# Designing a nanobody against Csm2

The target is the CRISPR system Cms protein Csm2, from Clostridia.

Target sequence: MPNVNIRALKNEILKEVKTAINPDKDKDGKVFSEVAKKTGHLLKESNVTVTQLRKVFTEVKRLSPEDENYKYKLKLLKAKMAYTSGRFPKLKDFQDIVDEALPIAEQNEKTLERFKDFFEAVVAYHKFFGGRE

Starting nanobody, numbered sequentially rather than by an antibody scheme: QVQLVESGGGLVQAGGSLRLSCAASGRTFEILRMAWFRRAPGKEREFVAAIRWFLGNTYYTDSVKGRFTISRDHAKNTVSLQMNSLRPEDTAVYYCAAAAVPGRGAELFGSWGQGTRVTVSA

Modelled complex:
């Protein structure tokens, strides 16, 4: 089995994640799907569990464009990611990926919804690659 | 790749209730959203309700808000639509749909059930 170069995979993700979150730059979702798949793979190879990812589900779920405070709630999510990766250092790479996406996620309804889609797709691909609970 | 089977349709009097269920099988780990659409006789399919599979956020068309509730059960790979205070205009074939990728409109939903008929009599 070939070794996965986690640093190289992370760099590929970081280069494209802003595009993946922007429906106007990625209208057919091809970049979104590729980046979400790579991120799920990276998390599996980093031994991240679904239980660890669930610790931020409530914060992501609460993000809604109808909420006039959603930009503030994105800052709370940023803090929750930092707290969670402090407890589970294997989540540091995911924190970095999410941090790169957040400036795009806050721009409007379409990018916010795509960010929520991204989080869900990453969870799905993590399980696809054999991620544990 | 994802197969969807609806159940729970039938004949009910106005003001009554029905619970629709949709069982998903196959590559269910790819599901991002589940939805219900409906098609009344002589009309185009219209969106009814959707739920984010993992996060649980729900979305409803205006005409069903407060009357219909969508829910999901991860253990059974099912989505349900509780329909209360039914009206004759809710009469339609109801379709379950699943989406695995982002995109536009109903085309996001790449998997569809064959439908279950709901008839609401006056």
């Amino acid at each position: 089995m070939p070794n996965v170069n986690i640093r190289a995979l992370k760099n590929e993700i970081l280069k494209e994640v802003k595009t993946a979150i922007n429906p106007d730059k990625d209208k057919d979702g091809k970049v979104f799907s590729e980046v979400a798949k790579k991120t799920g793979h990276l998390l599996k190879e980093s031994n991240v569990t679904v239980t660890q990812l669930r610790k931020v589900f409530t914060e992501v779920k609460r993000l809604s464009p109808e909420d006039e405070n959603y930009k503030y709630k994105l800052k709370l999510l940023k803090a929750k990611m930092a707290y969670t990766s402090g407890r589970f250092p294997k989540l540091k790479d995911f924190q970095d990926i999410v941090d790169e996406a957040l400036p795009i996620a806050e721009q409007n309804e379409k990018t916010l919804e795509r960010f929520k889609d991204f989080f869900e797709a990453v969870v799905a691909y993590h399980k696809f690659f054999g991620g544990r609970e | 790749q994802v197969q969807l089977v609806e159940s729970g349709g039938g004949l009910v009097q106005a003001g009554g209730s029905l619970r629709l269920s949709c069982a998903a099988s196959g590559r269910t780990f790819e599901i991002l959203r589940m939805a219900w659409f409906r098609r009344a006789p002589g009309k185009e399919r219209e969106f009814v309700a959707a739920i984010r599979w993992f996060l649980g956020n729900t979305y409803y068309t205006d005409s069903v808000k407060g009357r219909f509730t969508i829910s999901r059960d991860h253990a059974k790979n099912t989505v349900s639509l509780q329909m209360n205070s039914l009206r004759p205009e809710d009469t339609a074939v109801y379709y379950c749909a699943a989406a695995a990728v982002p995109g536009r409109g109903a085309e996001l939903f790449g998997s569809w059930g064959q439908g279950t008929r709901v008839t609401v009599s006056a």

All the structures and outcomes here are computed predictions, and none has been measured in an experiment.

Round 1. Problem: What does G56K do, giving a glycine in the binder's CDR2 loop a long, positive side chain? Solution: It scores about level with the starting design, which stays as the baseline. Gly56 only brushes target Lys61, and the lysine merely grazes Lys61 and Glu120, forming no salt bridge.

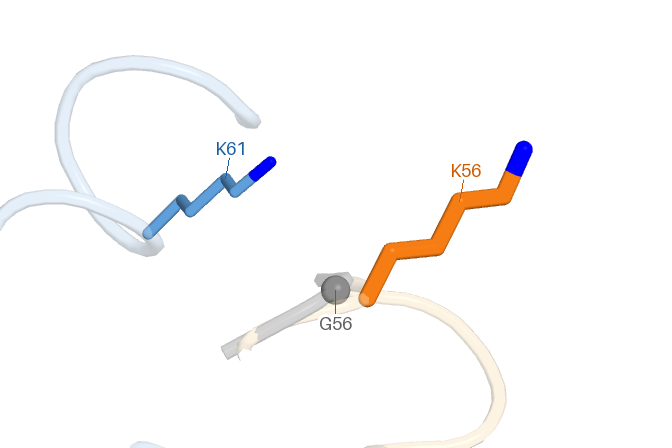
G56K near target Lys61, with the old residue in gray, the new one in orange and the target in blue. The close-ups each come from a single predicted structure, whose polar contacts are dashed; the discussion ignores those that don't recur across predictions.

Round 2. Problem: What happens when R104G removes an arginine side chain from CDR3? Solution: It is predicted to strengthen binding and becomes the baseline. Arg104 has no stable partner, whereas Gly104 lightly touches target Lys27 and Arg114. Both are positive, so shedding a bulky positive group may let the loop approach them more easily.

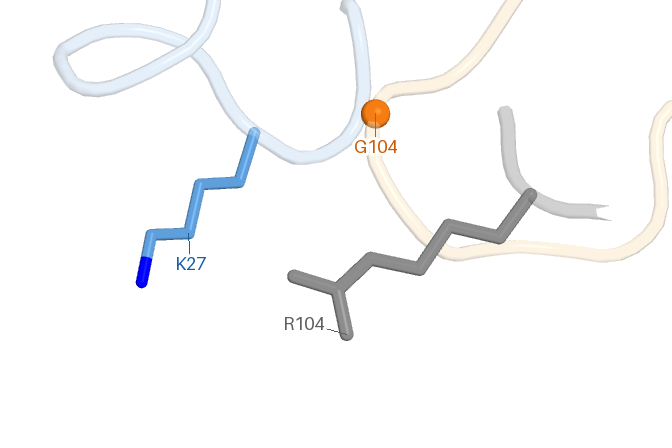
R104G near target Lys27, with the old binder overlaid on the new pose.

Round 3. Problem: How does L55K fare, exchanging a hydrophobic CDR2 residue for a charged one? Solution: It scores far below the baseline and is dropped. Leu55 rests against target Val60, Lys116 and Glu120, and its backbone hydrogen-bonds to Glu120. The variant cannot be placed reliably on the target. Plausibly, a positive charge is costly in a partly hydrophobic site beside another lysine.

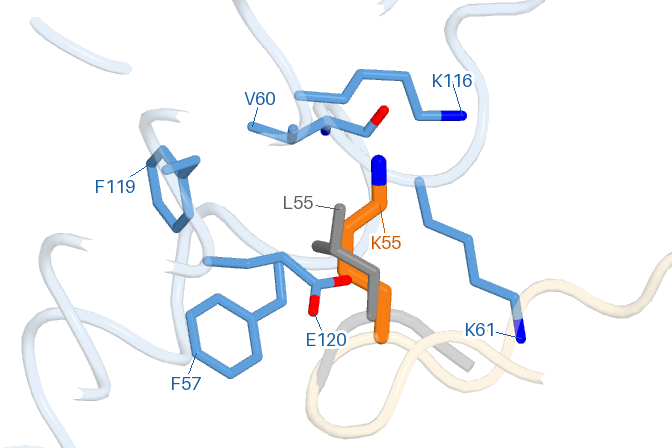
L55K overlaid on the earlier pose, among target Phe57, Val60, Lys116 and Glu120.

Round 4. Problem: What comes of L32H+L55F+Y59F+G104R, which alters all three CDRs? Solution: The set is predicted to weaken binding greatly and is discarded. In the baseline, binder Leu32 lies against target Glu120 and Ala121, and binder Leu55 against target Val60, Lys116 and Glu120. The binder's Tyr59 and Gly104 make only glancing contacts. Phenylalanine may crowd position 55, but with no trustworthy pose and several mutations at once, the cause stays open.

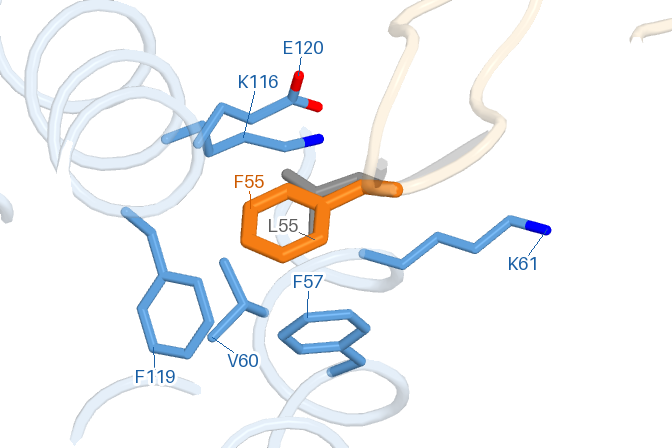
L55F overlaid on the earlier pose, among target Phe57, Val60, Lys116 and Glu120.

Round 5. Problem: What is the effect of L32I+A106W, reshaping a CDR1 side chain and enlarging one in CDR3? Solution: The pair scores above the baseline and replaces it. Ile32 keeps the leucine's packing against target Glu120 but loses Ala121. Binder Trp106 just reaches target Gly29, where alanine had no lasting contact. These small shifts do not clearly explain the gain, and neither mutation is tested alone.

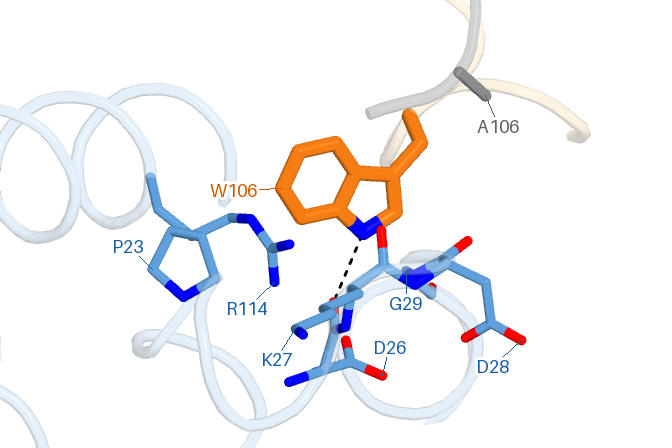
A106W near target Lys27, Asp28, Gly29 and Arg114, with the old binder overlaid on the new pose.

Round 6. Problem: How does R52E, a charge reversal in CDR2, turn out? Solution: Predicted binding weakens sharply, so Arg52 stays. The arginine forms salt bridges with target Glu113 and Asp117, hydrogen-bonds to the Glu113 backbone, and lies along Lys116 and Glu120. The variant has no dependable pose, but glutamate would probably be repelled by the same acidic residues that attract arginine.

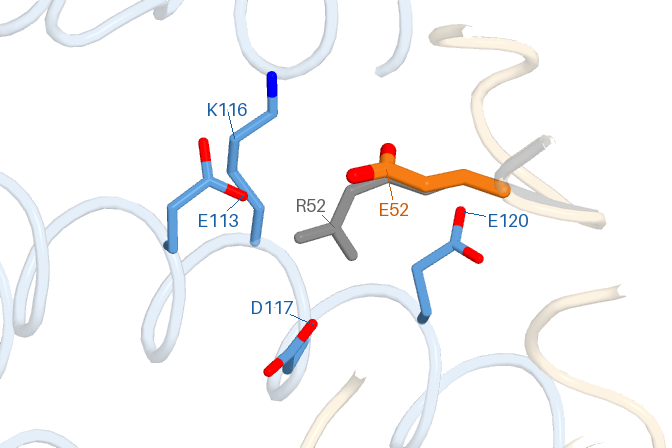
R52E overlaid on the earlier pose, beside target Glu113, Lys116, Asp117 and Glu120.

Round 7. Problem: What does W53R+N57D+P102F+G105N do across CDR2 and CDR3? Solution: It is predicted to strengthen binding, and the whole set carries forward. Asp57 trades the asparagine's hydrogen bonds to target Lys116 and the Lys61 backbone for a salt bridge with Lys116. Binder Phe102 settles against target Tyr125 and Phe128, where proline only skimmed Tyr125. Binder position 53 keeps its backbone hydrogen bond to target Glu120, and position 105 remains unengaged. The binder's Tyr59 and Trp106 also gain packing against target Glu113 and Asp117, respectively. Charge pairing and aromatic packing are likely contributors, though this round cannot separate them.

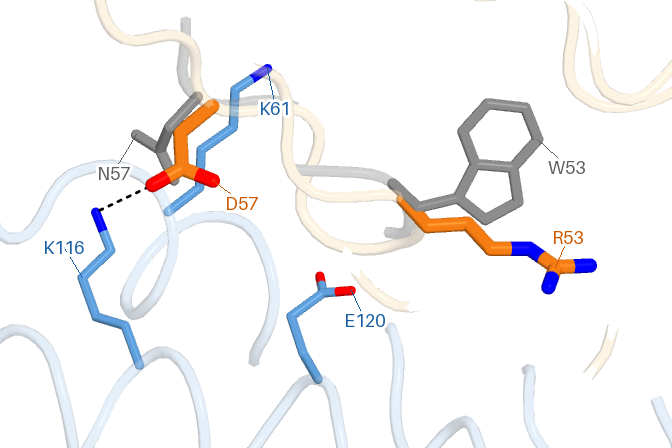
N57D and W53R with target Lys61, Lys116 and Glu120.

Round 8. Problem: What follows when F29L replaces an aromatic ring in CDR1 with a branched chain? Solution: The variant roughly ties with the baseline and is not kept. Phe29 leans on target Phe128, while leucine only brushes target Ala124. The ring's contact therefore seems to contribute little.

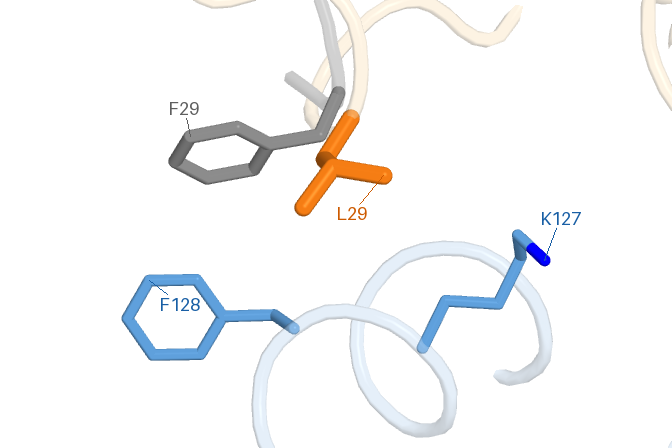
F29L beside target Lys127 and Phe128.

Round 9. Problem: How does F54W, a larger aromatic residue in CDR2, compare? Solution: Predicted binding is essentially unchanged, and the baseline stands. Like phenylalanine, tryptophan contacts target Phe57, Glu120, Val123 and Lys127 and makes a backbone hydrogen bond to Glu120, although it loses Ala124. The site appears to accept extra bulk without rewarding it.

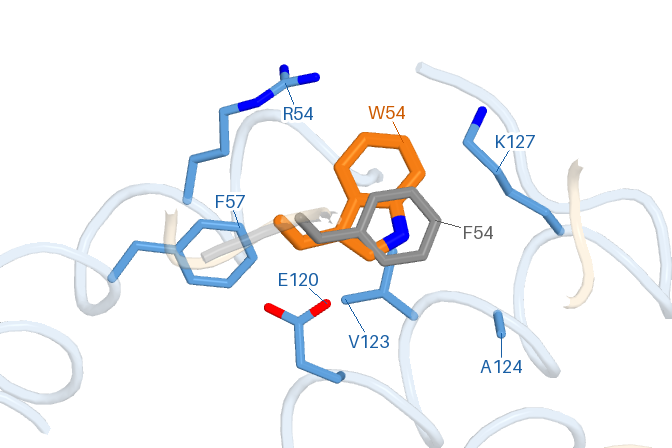
F54W among target Phe57, Glu120, Val123, Ala124 and Lys127.

Round 10. Problem: Where does A99Q+E107L+L108K, all in CDR3, leave the design? Solution: It scores above the baseline and takes its place. None of the old residues holds a steady contact, nor do Gln99 and Lys108. Leu107, however, now packs against target Asp28, and binder Trp106 gains a hydrogen bond to the backbone of target Gly29. Removing a negative charge near an aspartate may help CDR3 settle on this target loop, but the mutations are only tested together.

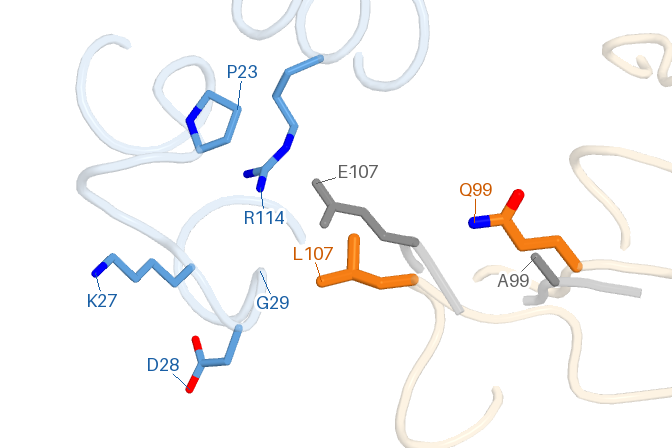
E107L and A99Q with target Pro23, Lys27, Asp28, Gly29 and Arg114.

Round 11. Problem: What results from R33L+R53S, replacing arginines in CDR1 and CDR2? Solution: The pair scores far below the baseline and is rejected. Leu33 cannot make the salt bridge that Arg33 forms with target Asp117. Binder Ser53 preserves the hydrogen bond to target Glu120, which comes from the binder's backbone. The lost bridge is the visible suspect, though R53S may also matter.

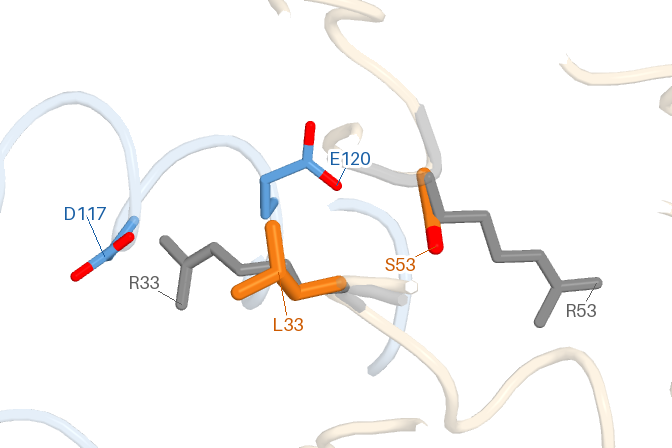
R33L and R53S with target Asp117 and Glu120.

Round 12. Problem: What happens with L55W, a larger hydrophobic residue in CDR2? Solution: It is predicted to weaken binding greatly, so Leu55 stays. The leucine nestles among target Phe57, Val60, Lys116, Phe119 and Glu120. Tryptophan picks up Lys61 and another hydrogen bond to Glu120 but loses Val60 and Lys116. Nearby, binder Arg53 loses its backbone bond to target Glu120, and binder Phe54 parts from target Ala124 and Lys127. This suggests that the large ring pushes the loop out of its seat.

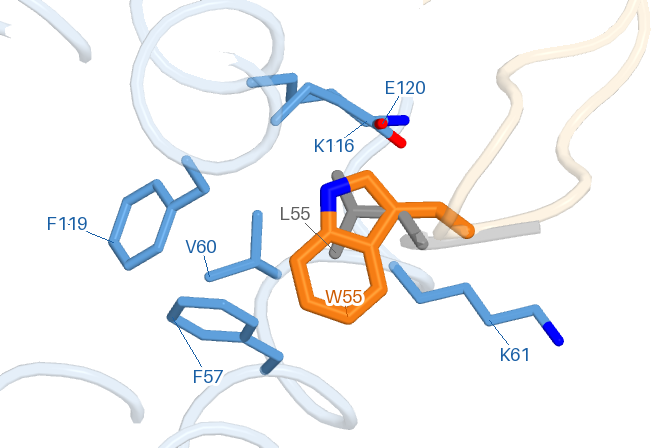
L55W among target Phe57, Val60, Lys61, Lys116, Phe119 and Glu120.

Round 13. Problem: What does the CDR1 mutation R33G do by itself? Solution: It scores below the baseline and is set aside. The salt bridge to target Asp117 disappears, as does the contact between binder Leu107 and target Asp28. This supports a role for the binder's Arg33, although the drop is smaller than with R33L+R53S.

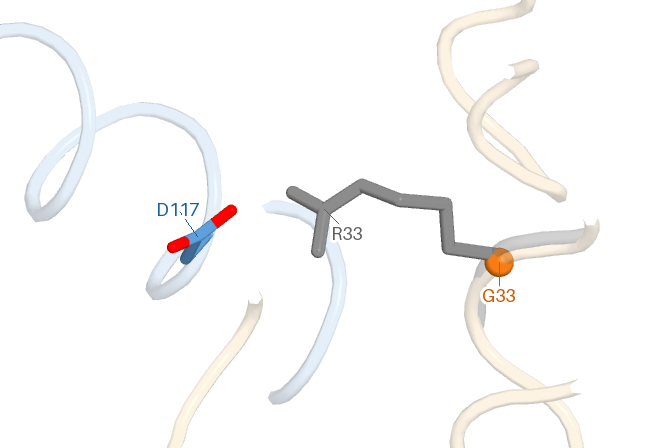
R33G beside target Asp117.

Round 14. Problem: How does R52K fare, swapping one positive CDR2 residue for another? Solution: It scores far below the baseline, which keeps its arginine. Lysine retains the salt bridges to target Glu113 and Asp117, but loses the hydrogen bond to the Glu113 backbone and the packing against Lys116. Binder Phe54 also leaves target Phe57. Charge alone seems insufficient: arginine's flat guanidinium group can donate hydrogen bonds over a wider span than lysine's amine.

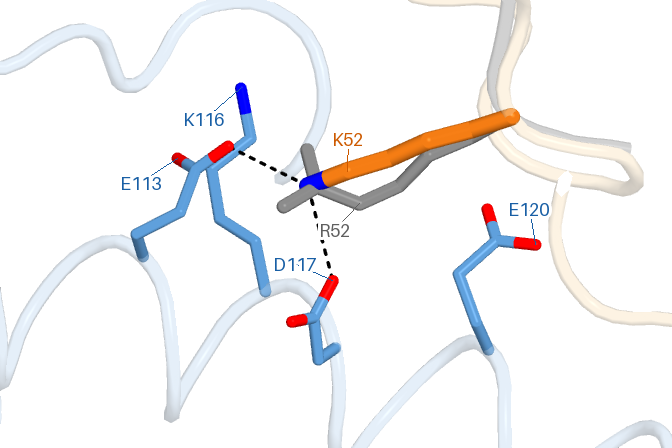
R52K with target Glu113, Lys116, Asp117 and Glu120.

Round 15. Problem: What is the effect of F102P, restoring the starting residue at this CDR3 position? Solution: It is predicted to weaken binding and is not adopted. Proline contacts target Ser33 in place of Tyr125 and Phe128. Binder Val101 loses target Ala121, and binder Trp106 loses its hold on target Gly29. A new salt bridge from binder Lys65 to target Glu66 does not compensate. Phenylalanine probably helps both through its own packing and by positioning the loop.

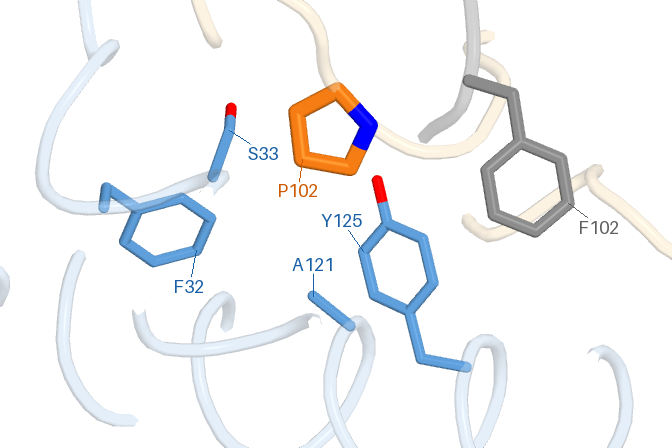
F102P near target Phe32, Ser33, Ala121 and Tyr125, with the old binder overlaid on the new pose.

Round 16. Problem: What comes of R52L+F54Y+L107V, in CDR2 and CDR3? Solution: It scores far below the baseline and is discarded. No reliable pose emerges, so the fate of binder Phe54's packing around target Val123, and of binder Leu107's against target Asp28, is unknown. Leucine cannot reproduce arginine's salt bridges to target Glu113 and Asp117, making R52L a likely but unproven cause.

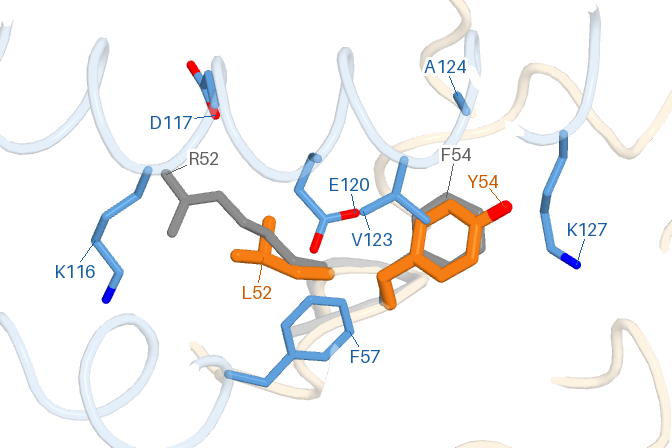
F54Y and R52L overlaid on the earlier pose, near target Phe57, Asp117, Glu120 and Val123.

Round 17. Problem: How does F54L, a smaller hydrophobic residue in CDR2, compare? Solution: It is predicted to strengthen binding and becomes the baseline. Leu54 keeps the backbone hydrogen bond to target Glu120 and the packing against Glu120 and Val123, while giving up Phe57, Ala124 and Lys127. Binder Phe29 now reaches target Lys127. However, binder Arg53 loses its backbone bond to target Glu120, and binder Asp57 sits near the similarly charged target Glu113. The contacts do not readily explain the improvement.

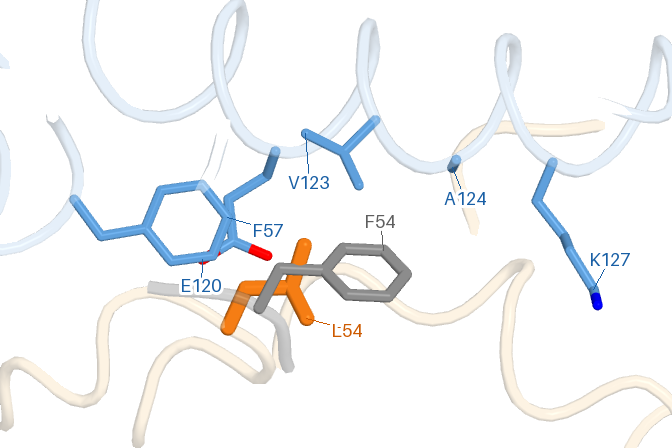
F54L among target Phe57, Glu120, Val123, Ala124 and Lys127.

Round 18. Problem: What does I31L+D57T+F102M+L107D do across the three CDRs? Solution: Predicted binding weakens greatly, and the baseline holds. Thr57 gives up the salt bridge to target Lys116, only grazing it and Lys61. Binder Asp107 loses the leucine's contact with target Asp28, perhaps through charge repulsion. Binder Met102 still covers target Ala124, Tyr125 and Phe128, and binder position 31 remains unengaged. Binder Arg52 is no longer close to the like charge of target Lys116, but any relief appears outweighed. D57T and L107D are the likeliest causes, though neither is isolated.

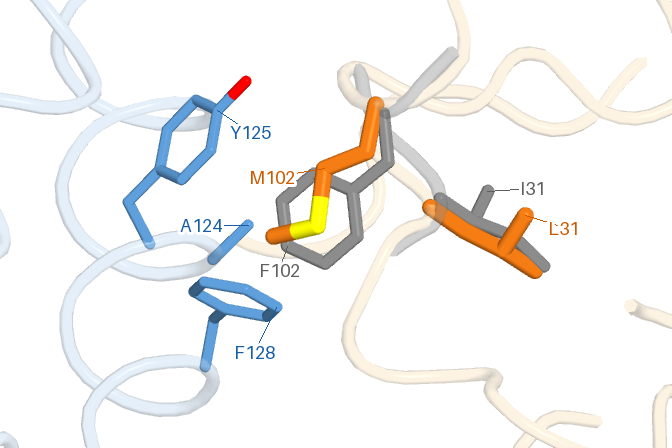
F102M and I31L with target Ala124, Tyr125 and Phe128.

The best design comes from round 17 and scores far above the start, with a confidently predicted interface. It carries L32I+W53R+F54L+N57D+A99Q+P102F+R104G+G105N+A106W+E107L+L108K.

Final sequence: QVQLVESGGGLVQAGGSLRLSCAASGRTFEIIRMAWFRRAPGKEREFVAAIRRLLGDTYYTDSVKGRFTISRDHAKNTVSLQMNSLRPEDTAVYYCAAQAVFGGNWLKFGSWGQGTRVTVSA

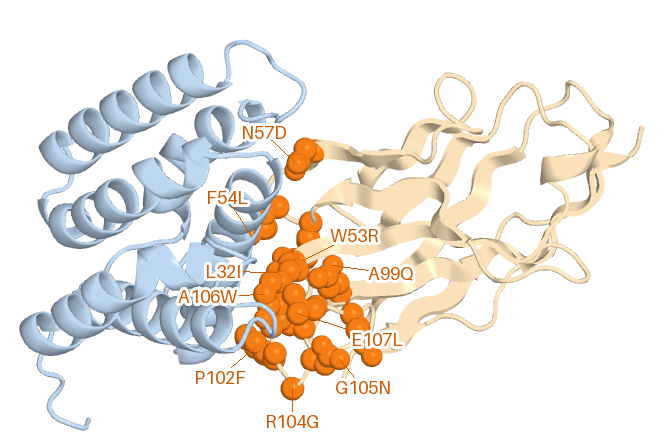
The whole final complex, with the target in pale blue, the binder in pale orange and side chains that differ from the start as orange spheres.

The predictions favor a binder that matches the charges along the target helix bearing Glu113, Lys116, Asp117 and Glu120. Binder position 52 calls for arginine, with even lysine scoring far lower. Binder Arg33 adds a salt bridge to target Asp117, and binder Asp57 pairs with target Lys116, although position 57 is only changed alongside others.

Beside these charges, the predictions favor moderately sized hydrophobic residues. Leucine does best among those tried at binder positions 54 and 55, packing against target Val123 and against target Phe57 and Val60, respectively, while both backbones hydrogen-bond to target Glu120. In CDR3, the favored design puts Phe102 against target Tyr125 and Phe128. Its Trp106 and Leu107, both introduced with other mutations, cover the target loop around Asp28 and Gly29.

The changes to avoid, by these predictions, are replacing binder Arg52 or Arg33, putting lysine or a bulky ring at position 55, and returning to proline at 102. An acidic residue at binder position 107, facing target Asp28, is probably also unfavorable.